# Minibinder design against a CBS domain-containing protein from Clostridia

Target, a clostridial CBS domain-containing protein: MAEPISKIMETDVYTANENDTIADVLKILVDKRTSGLPIINDNREIVGFISDGDIMKFIAKQDPRIIDMTSFITVWYDIESFDQKLEDLLKINVMELATTKAITVDINEAVDDVARVLGKKKIKKVPVEENGKLVGVVSRSNIIRYIVQKHLS

Starting minibinder: MSEETIEKIKEEFREQFLKLLDDPNNFSENLKKLIIELSKEFGVDPKDTKEIAMEAFLEMILQ

Predicted starting complex, target first:
């Protein structure tokens, strides 16, 4: 398909700022029920991406005994420890956990090429750039919906 | 403890957790208070409520 990704992208994009804390990020992830956010600076340039997987990776790195939910509870369980460890996590700047070499696509990319990126890189959504600035996001659902609609017409 | 009680505790924890995020400098203190309040409301040992809260936290971030 030769149509540009701009035809199907979401333009109302939830984002984090590079100066945000994990508390700010979690508020968006939980409230909006989304699994990841592009991170932007004040010029709307993409400087990273933060996901629930990045947060869990950071938690697991703190103690190598943490390999699943049960071990997380065991290691972090302590009435004085759980609440303080969680507060400490929440105060961390997002860029300490974020992926700074985020995979993005250009606004002029074709739908087929973006679909290949999502599949090959095994990612759920990809930020769309125009001149280094965030202009949208494309998910697997956006592409599937487009393909279905095109075949039904 | 019944699965119904566990889920009710998780639901109320999820609602209050977003409010705790609005005051991150007092998160630890406010979380401790929340655990005590939920324990009293549902007649549950605070240690069990803490474990349920931790599970709810993980579920919220691992969606």
């Amino acid at each position: 398909m030769a149509e540009p990704i701009s035809k199907i992208m979401e333009t109302d994009v939830y984002t984090a700022n590079e100066n945000d804390t994990i508390a700010d990020v979690l508020k968006i992830l939980v409230d909006k029920r989304t699994s990841g956010l592009p991170i932007i600076n004040d010029n709307r340039e993409i400087v990273g991406f933060i996901s629930d997987g990045d947060i869990m990776k950071f938690i697991a790195k703190q103690d190598p005994r943490i390999i699943d939910m049960t071990s997380f509870i065991t290691v972090w369980y302590d009435i004085e420890s759980f609440d303080q460890k969680l507060e400490d996590l929440l105060k961390i700047n997002v860029m300490e956990l974020a992926t700074t070499k985020a995979i993005t696509v250009d606004i002029n990319e074709a739908v087929d090429d973006v679909a290949r990126v999502l599949g090959k890189k095994k990612i759920k959504k990809v930020p769309v750039e125009e001149n280094g600035k965030l202009v949208g996001v494309v998910s697997r659902s956006n592409i599937i919906r487009y393909i279905v609609q095109k075949h039904l017409s | 403890m019944s699965e119904e009680t566990i889920e009710k505790i998780k639901e109320e924890f999820r609602e209050q957790f977003l409010k705790l995020l609005d005051d991150p400098n007092n998160f630890s203190e406010n979380l401790k208070k929340l655990i005590i309040e939920l324990s009293k409301e549902f007649g549950v040992d605070p240690k069990d409520t803490k474990e349920i809260a931790m599970e709810a936290f993980l579920e919220m971030i691992l969606q």

All structures and outcomes described here were computed, and none was measured experimentally.

Round 1. Mutating binder Ser28 to His and Gln63 to Ile was predicted to be strongly deleterious. His28 kept serine's hydrogen bonds to target Asp83 and Glu87, but Ile63 lost glutamine's hydrogen bond to the target Leu29 backbone and its packing on Arg33. Binder Lys32 also left target Asp83. The starting sequence remained the working design.

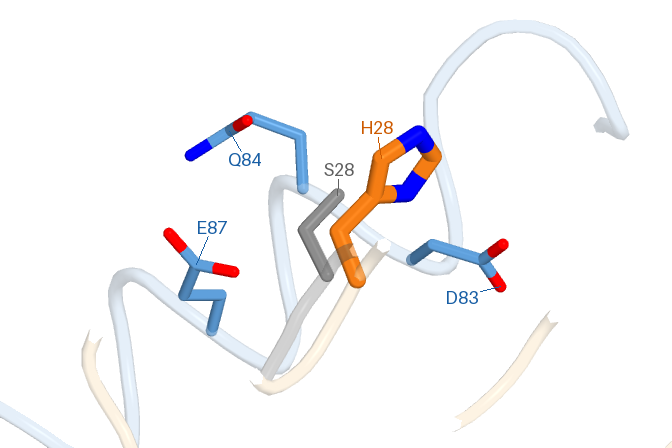
Ser28 to His beside target Asp83, Gln84 and Glu87, with the old side chain gray, the new one orange and target residues blue. In every panel, a dashed line is a polar contact in that particular model; the text follows the consensus of the predictions, so the two can differ.

Round 2. Asp22 to Ser with Leu31 to Gln was expected to reduce affinity sharply. Asp22 had formed a salt bridge with target Lys27, and Leu31 had packed against target Phe82 and Asp83. The variant could not be placed reliably, perhaps because it gave up both a charge pair and a hydrophobic contact.

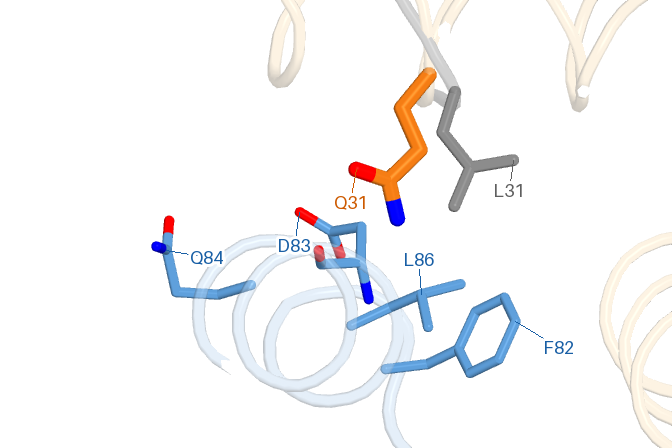
Leu31 to Gln, overlaid on the earlier pose, near target Phe82, Asp83 and Leu86.

Round 3. Phe57 to Leu with Leu62 to Lys was predicted to be damaging. The smaller Leu57 found no stable partner where the ring had reached target Phe72 and Leu86. Lys62 traded target Met56 for Met69, bringing a charge to a nonpolar surface. Either mutation could have been responsible.

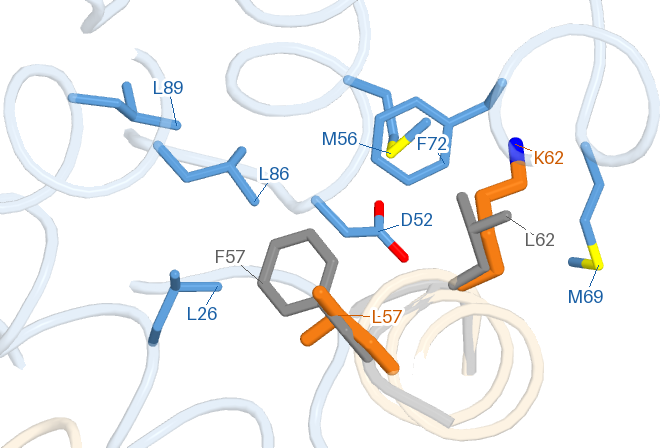
Phe57 to Leu and Leu62 to Lys among target Met56, Met69, Phe72 and Leu86.

Round 4. Leu31 to Phe and Leu62 to Met were together predicted to be beneficial, and became part of the working design. Phe31, in the second helix, offered a larger surface to the same target Phe82 and Asp83. The flexible Met62 kept target Met56 and added Met69. Fuller hydrophobic packing plausibly explained the gain.

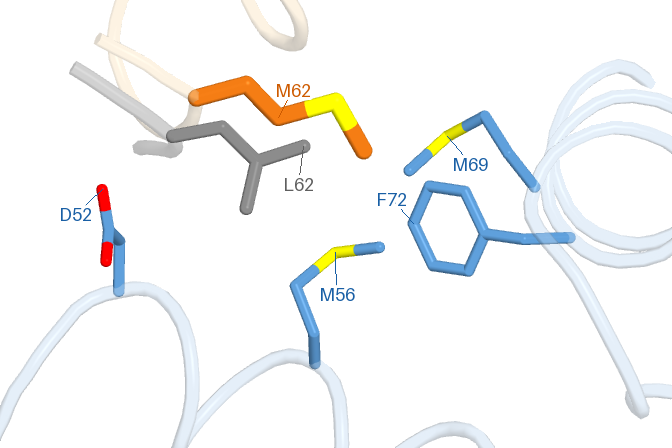
Leu62 to Met beside target Asp52, Met56, Met69 and Phe72.

Round 5. Phe17 to Val, in the first helix, was predicted to be neutral and was not kept. The ring had rested on target Leu86, whereas valine only grazed target Val30, suggesting that the aromatic contact was dispensable.

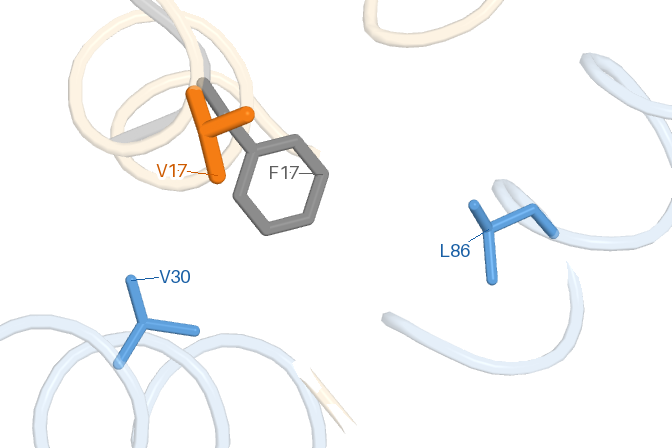
Phe17 to Val near target Val30 and Leu86.

Round 6. Ile61 to Val with Met62 to Ser was predicted to be tolerated, without a gain, so the working design stood. Both residues at 61 merely brushed target Leu26, Asp52 and Met56. Ser62 gave up the packing on target Met56 and Met69, which therefore seemed inessential.

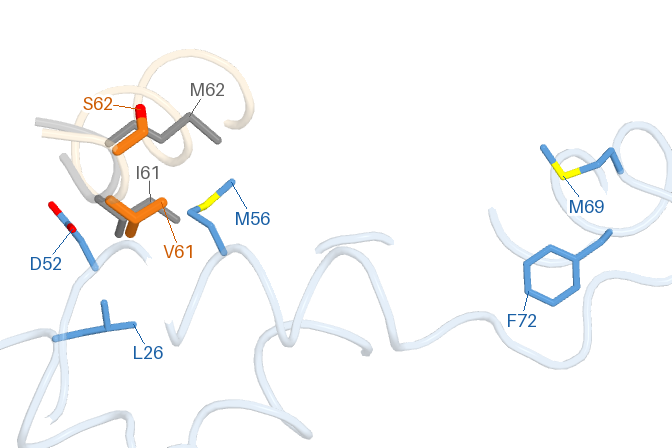
Ile61 to Val and Met62 to Ser near target Leu26, Asp52, Met56 and Met69.

Round 7. Returning Phe31 to Leu while mutating Glu51 to Gln was expected to reduce affinity. Leu31 still met target Phe82 and Asp83, though with a smaller side chain. Gln51, in the third helix, lost glutamate's packing on target Tyr77 and Ile79 and the backbone hydrogen bond to Tyr77. The two effects could not be separated.

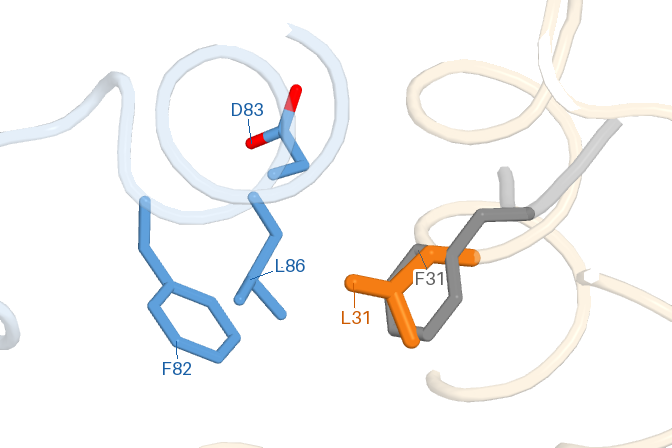
Phe31 to Leu beside target Phe82, Asp83 and Leu86.

Round 8. The combination of Phe27 to Lys and Met62 to Lys was predicted to be severely damaging, and yielded no dependable binding mode. Phe27 had lain against target Asp83, Leu86, Glu87 and Leu90, and Met62 against target Met56 and Met69. Lysine probably suited neither hydrophobic patch, despite the nearby acids.

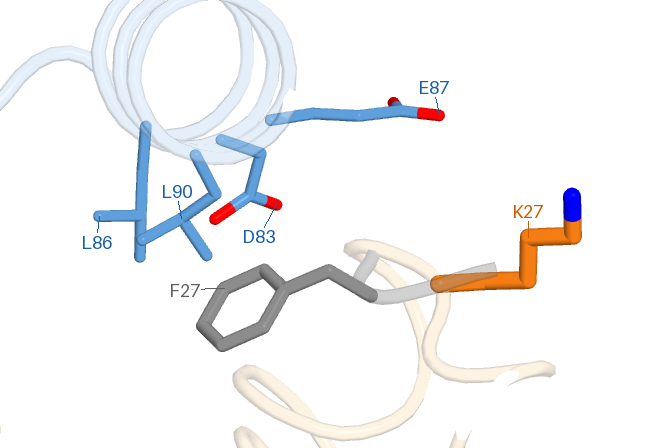
Phe27 to Lys beside target Asp83, Leu86, Glu87 and Leu90.

Round 9. Asp22 to Ser, paired with Phe27 to Tyr, was predicted to be deleterious. Ser22 lost the salt bridge to target Lys27, while Tyr27 kept most of phenylalanine's contacts, except target Asp83. Because this complex still formed in the model, Ser22 alone probably did not account for the collapse in round 2.

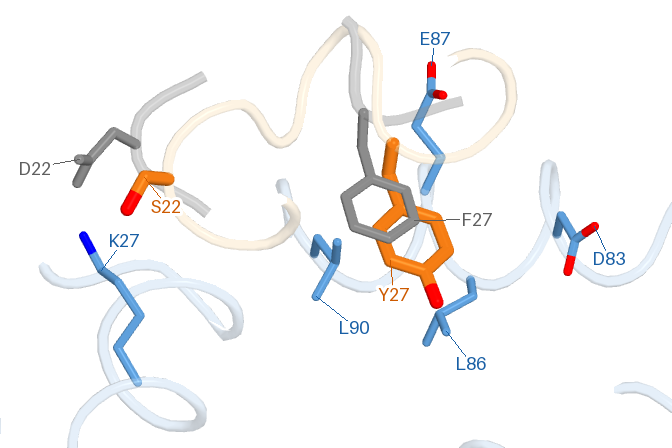
Phe27 to Tyr and Asp22 to Ser near target Lys27, Leu86, Glu87 and Leu90.

Round 10. Met54 to Val with Leu58 to Phe was expected to enhance affinity, and both mutations were carried forward. Val54 retained target Ile79 and Phe82 but released Tyr77. Phe58 packed on target Met56 and Ile59, where leucine had touched Phe72. Redistributing bulk along the third helix may have improved its fit to this hydrophobic surface.

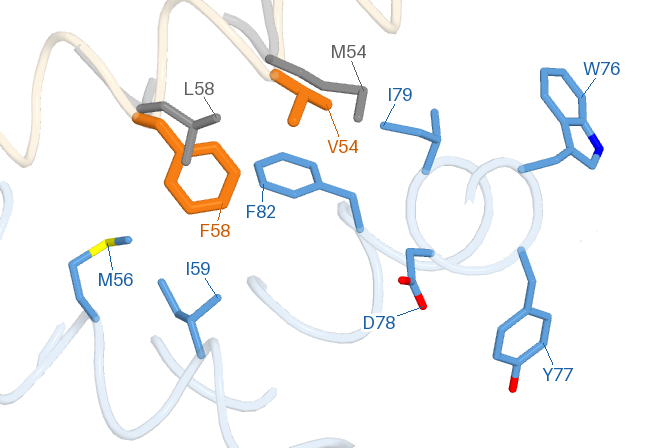
Met54 to Val and Leu58 to Phe among target Met56, Ile59, Tyr77, Ile79 and Phe82.

Round 11. Phe57 to Arg was predicted to be advantageous and entered the working design. Phenylalanine had packed on target Ile59, Phe82 and Leu86. Arginine instead lay against target Trp76, hydrogen bonded to its backbone and formed a salt bridge with Asp83, apparently outweighing the lost packing. Elsewhere, binder Arg14 gained a hydrogen bond to the target Val30 backbone, despite approaching the like-charged Arg33.

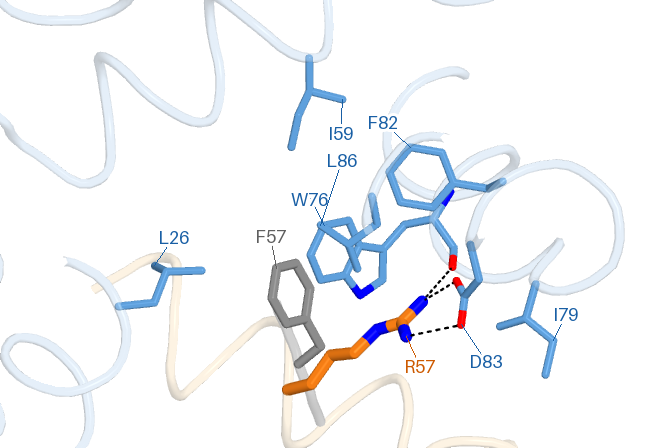
Phe57 to Arg among target Ile59, Trp76, Phe82, Asp83 and Leu86.

Round 12. Phe31 to Leu, this time alone, was predicted to be strongly deleterious. Phe31 had by now shifted onto target Ile79, whereas leucine touched Asp83 instead. Binder Arg57 and Gln63 also lost hydrogen bonds to the backbones of target Trp76 and Leu29, suggesting that the ring helped seat the whole binder.

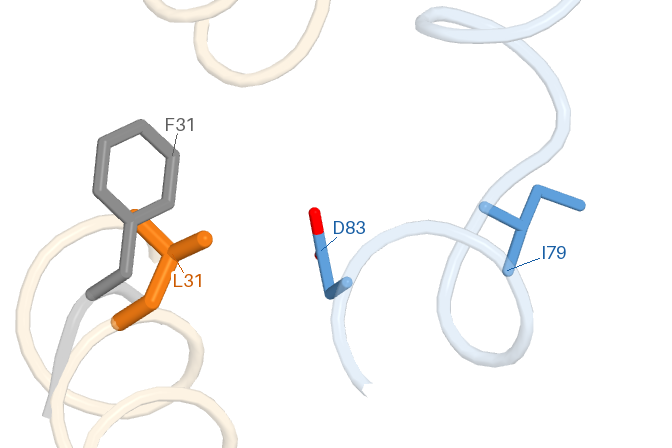
Phe31 to Leu near target Ile79 and Asp83.

Round 13. A large drop in affinity was expected from Pro24 to Asp, which left the binder's placement uncertain. Proline, in the loop after the first helix, had packed on target Ala23 and Leu90. Aspartate probably fitted these nonpolar neighbours poorly and may also have loosened the loop.

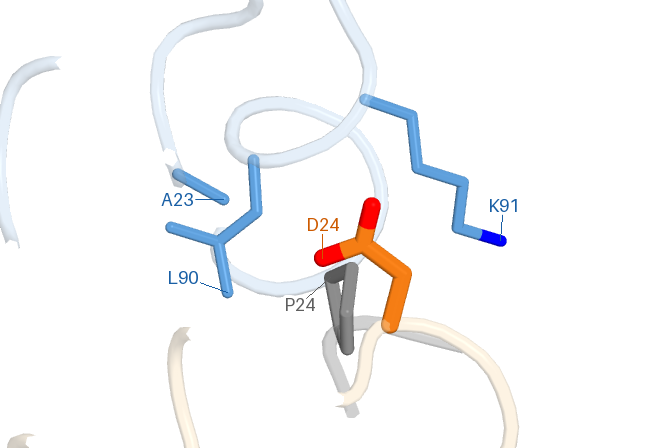
Pro24 to Asp, overlaid on the earlier pose, near target Ala23, Leu90 and Lys91.

Round 14. Leu18 to Gln with Lys32 to Arg was predicted to be highly damaging, with no credible pose. Leu18 had packed against target Lys27, Val30 and Asp31, and Lys32 had paired with target Glu80. Since arginine preserved the charge, the polar residue at 18 seemed the likelier cause.

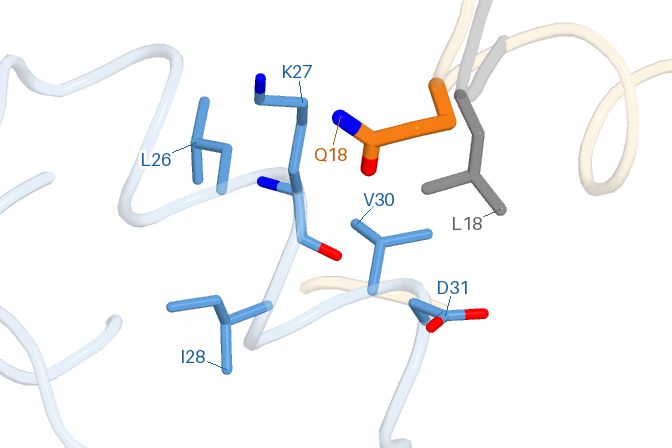
Leu18 to Gln, overlaid on the earlier pose, beside target Lys27, Val30 and Asp31.

Round 15. Mutating Leu18 to Pro and Phe58 to Leu was expected to reduce affinity greatly, and the complex could not be modelled with confidence. Besides removing leucine's contact with target Val30, proline risked breaking the first helix. Leu58 removed a ring that now packed among target Met56, Phe72, Ile73 and Trp76.

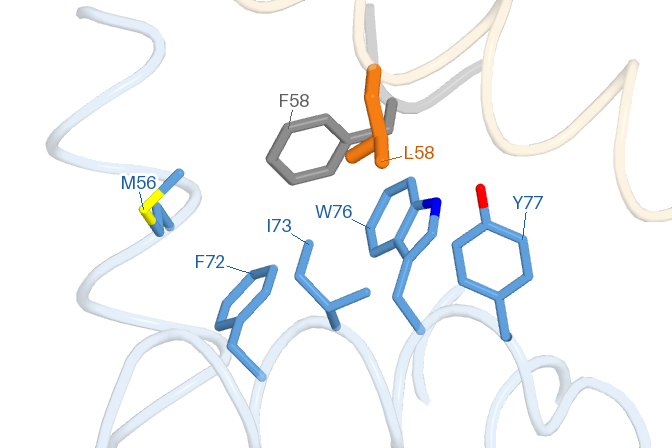
Phe58 to Leu among target Met56, Phe72, Ile73 and Trp76.

Round 16. Lys50 to Arg with Glu55 to Leu was predicted to be deleterious. Arg50 kept target Ile79 and added a salt bridge to Asp83, while position 55 remained marginal to target Tyr77. Binder Phe58 lost target Met56, but the contacts gave no clear explanation.

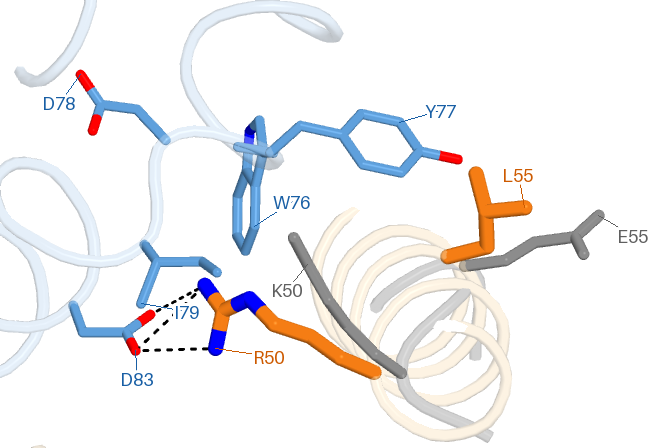
Lys50 to Arg and Glu55 to Leu near target Tyr77, Ile79 and Asp83.

Round 17. Leu18 to Lys with Lys32 to Leu was predicted to be severely deleterious, again without a trustworthy pose. It put a charge where leucine had packed on target Lys27, Val30 and Asp31, and removed the charge that had paired with target Glu80. Both may have contributed.

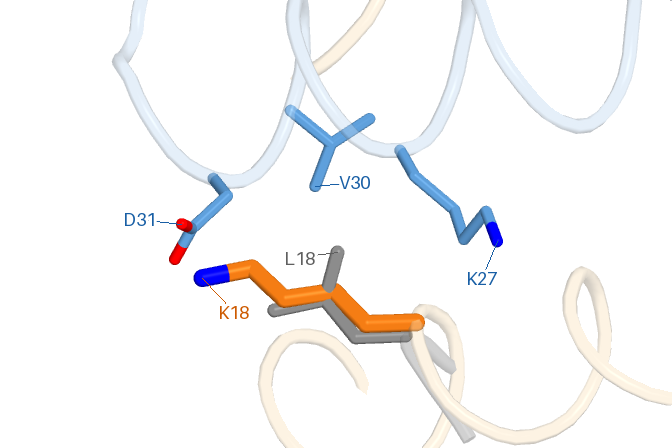
Leu18 to Lys, overlaid on the earlier pose, beside target Lys27, Val30 and Asp31.

The best design was that of round 11, carrying Phe31, Val54, Arg57, Phe58 and Met62. Its interface was modelled with confidence, and it was predicted to bind far better than the start.

Final minibinder: MSEETIEKIKEEFREQFLKLLDDPNNFSENFKKLIIELSKEFGVDPKDTKEIAVEARFEMIMQ

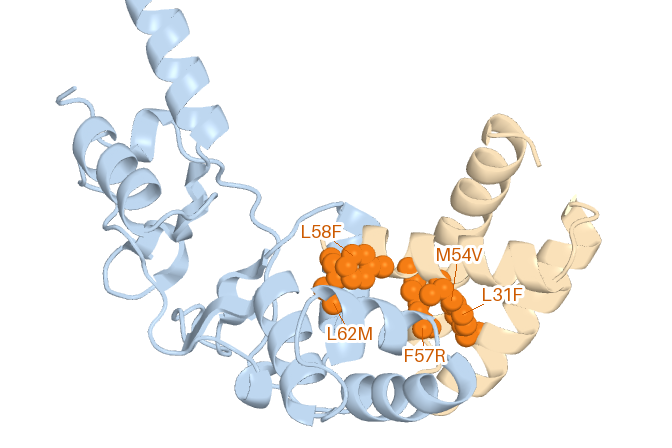
The final complex, with the target pale blue, the binder pale orange and side chains that differ from the start as orange spheres.

The predictions favored a largely hydrophobic interface secured by well-placed polar contacts. Single mutations gave the firmest evidence, supporting an aromatic ring at binder position 31 against target Ile79, proline at 24 against target Ala23 and Leu90, and arginine at 57 reaching target Trp76 and Asp83.

Paired mutations suggested, less certainly, keeping binder Leu18 on target Val30, Phe27 on target Leu86 and Leu90, and Val54 with Phe58 around target Trp76. They also favored Asp22 opposite target Lys27, a positive charge at 32 opposite target Glu80, and Gln63 bonding to the target Leu29 backbone. Binder positions 17, 61 and 62 accepted smaller residues, although only before the third helix was remodelled.

The predictions argued against shrinking Phe31, against polar or charged residues at binder positions 18, 24, 27 and 31, and against proline at 18 or lysine at 62, though most of these were tested only in pairs. An added salt bridge, as with Arg50, did not guarantee a better design.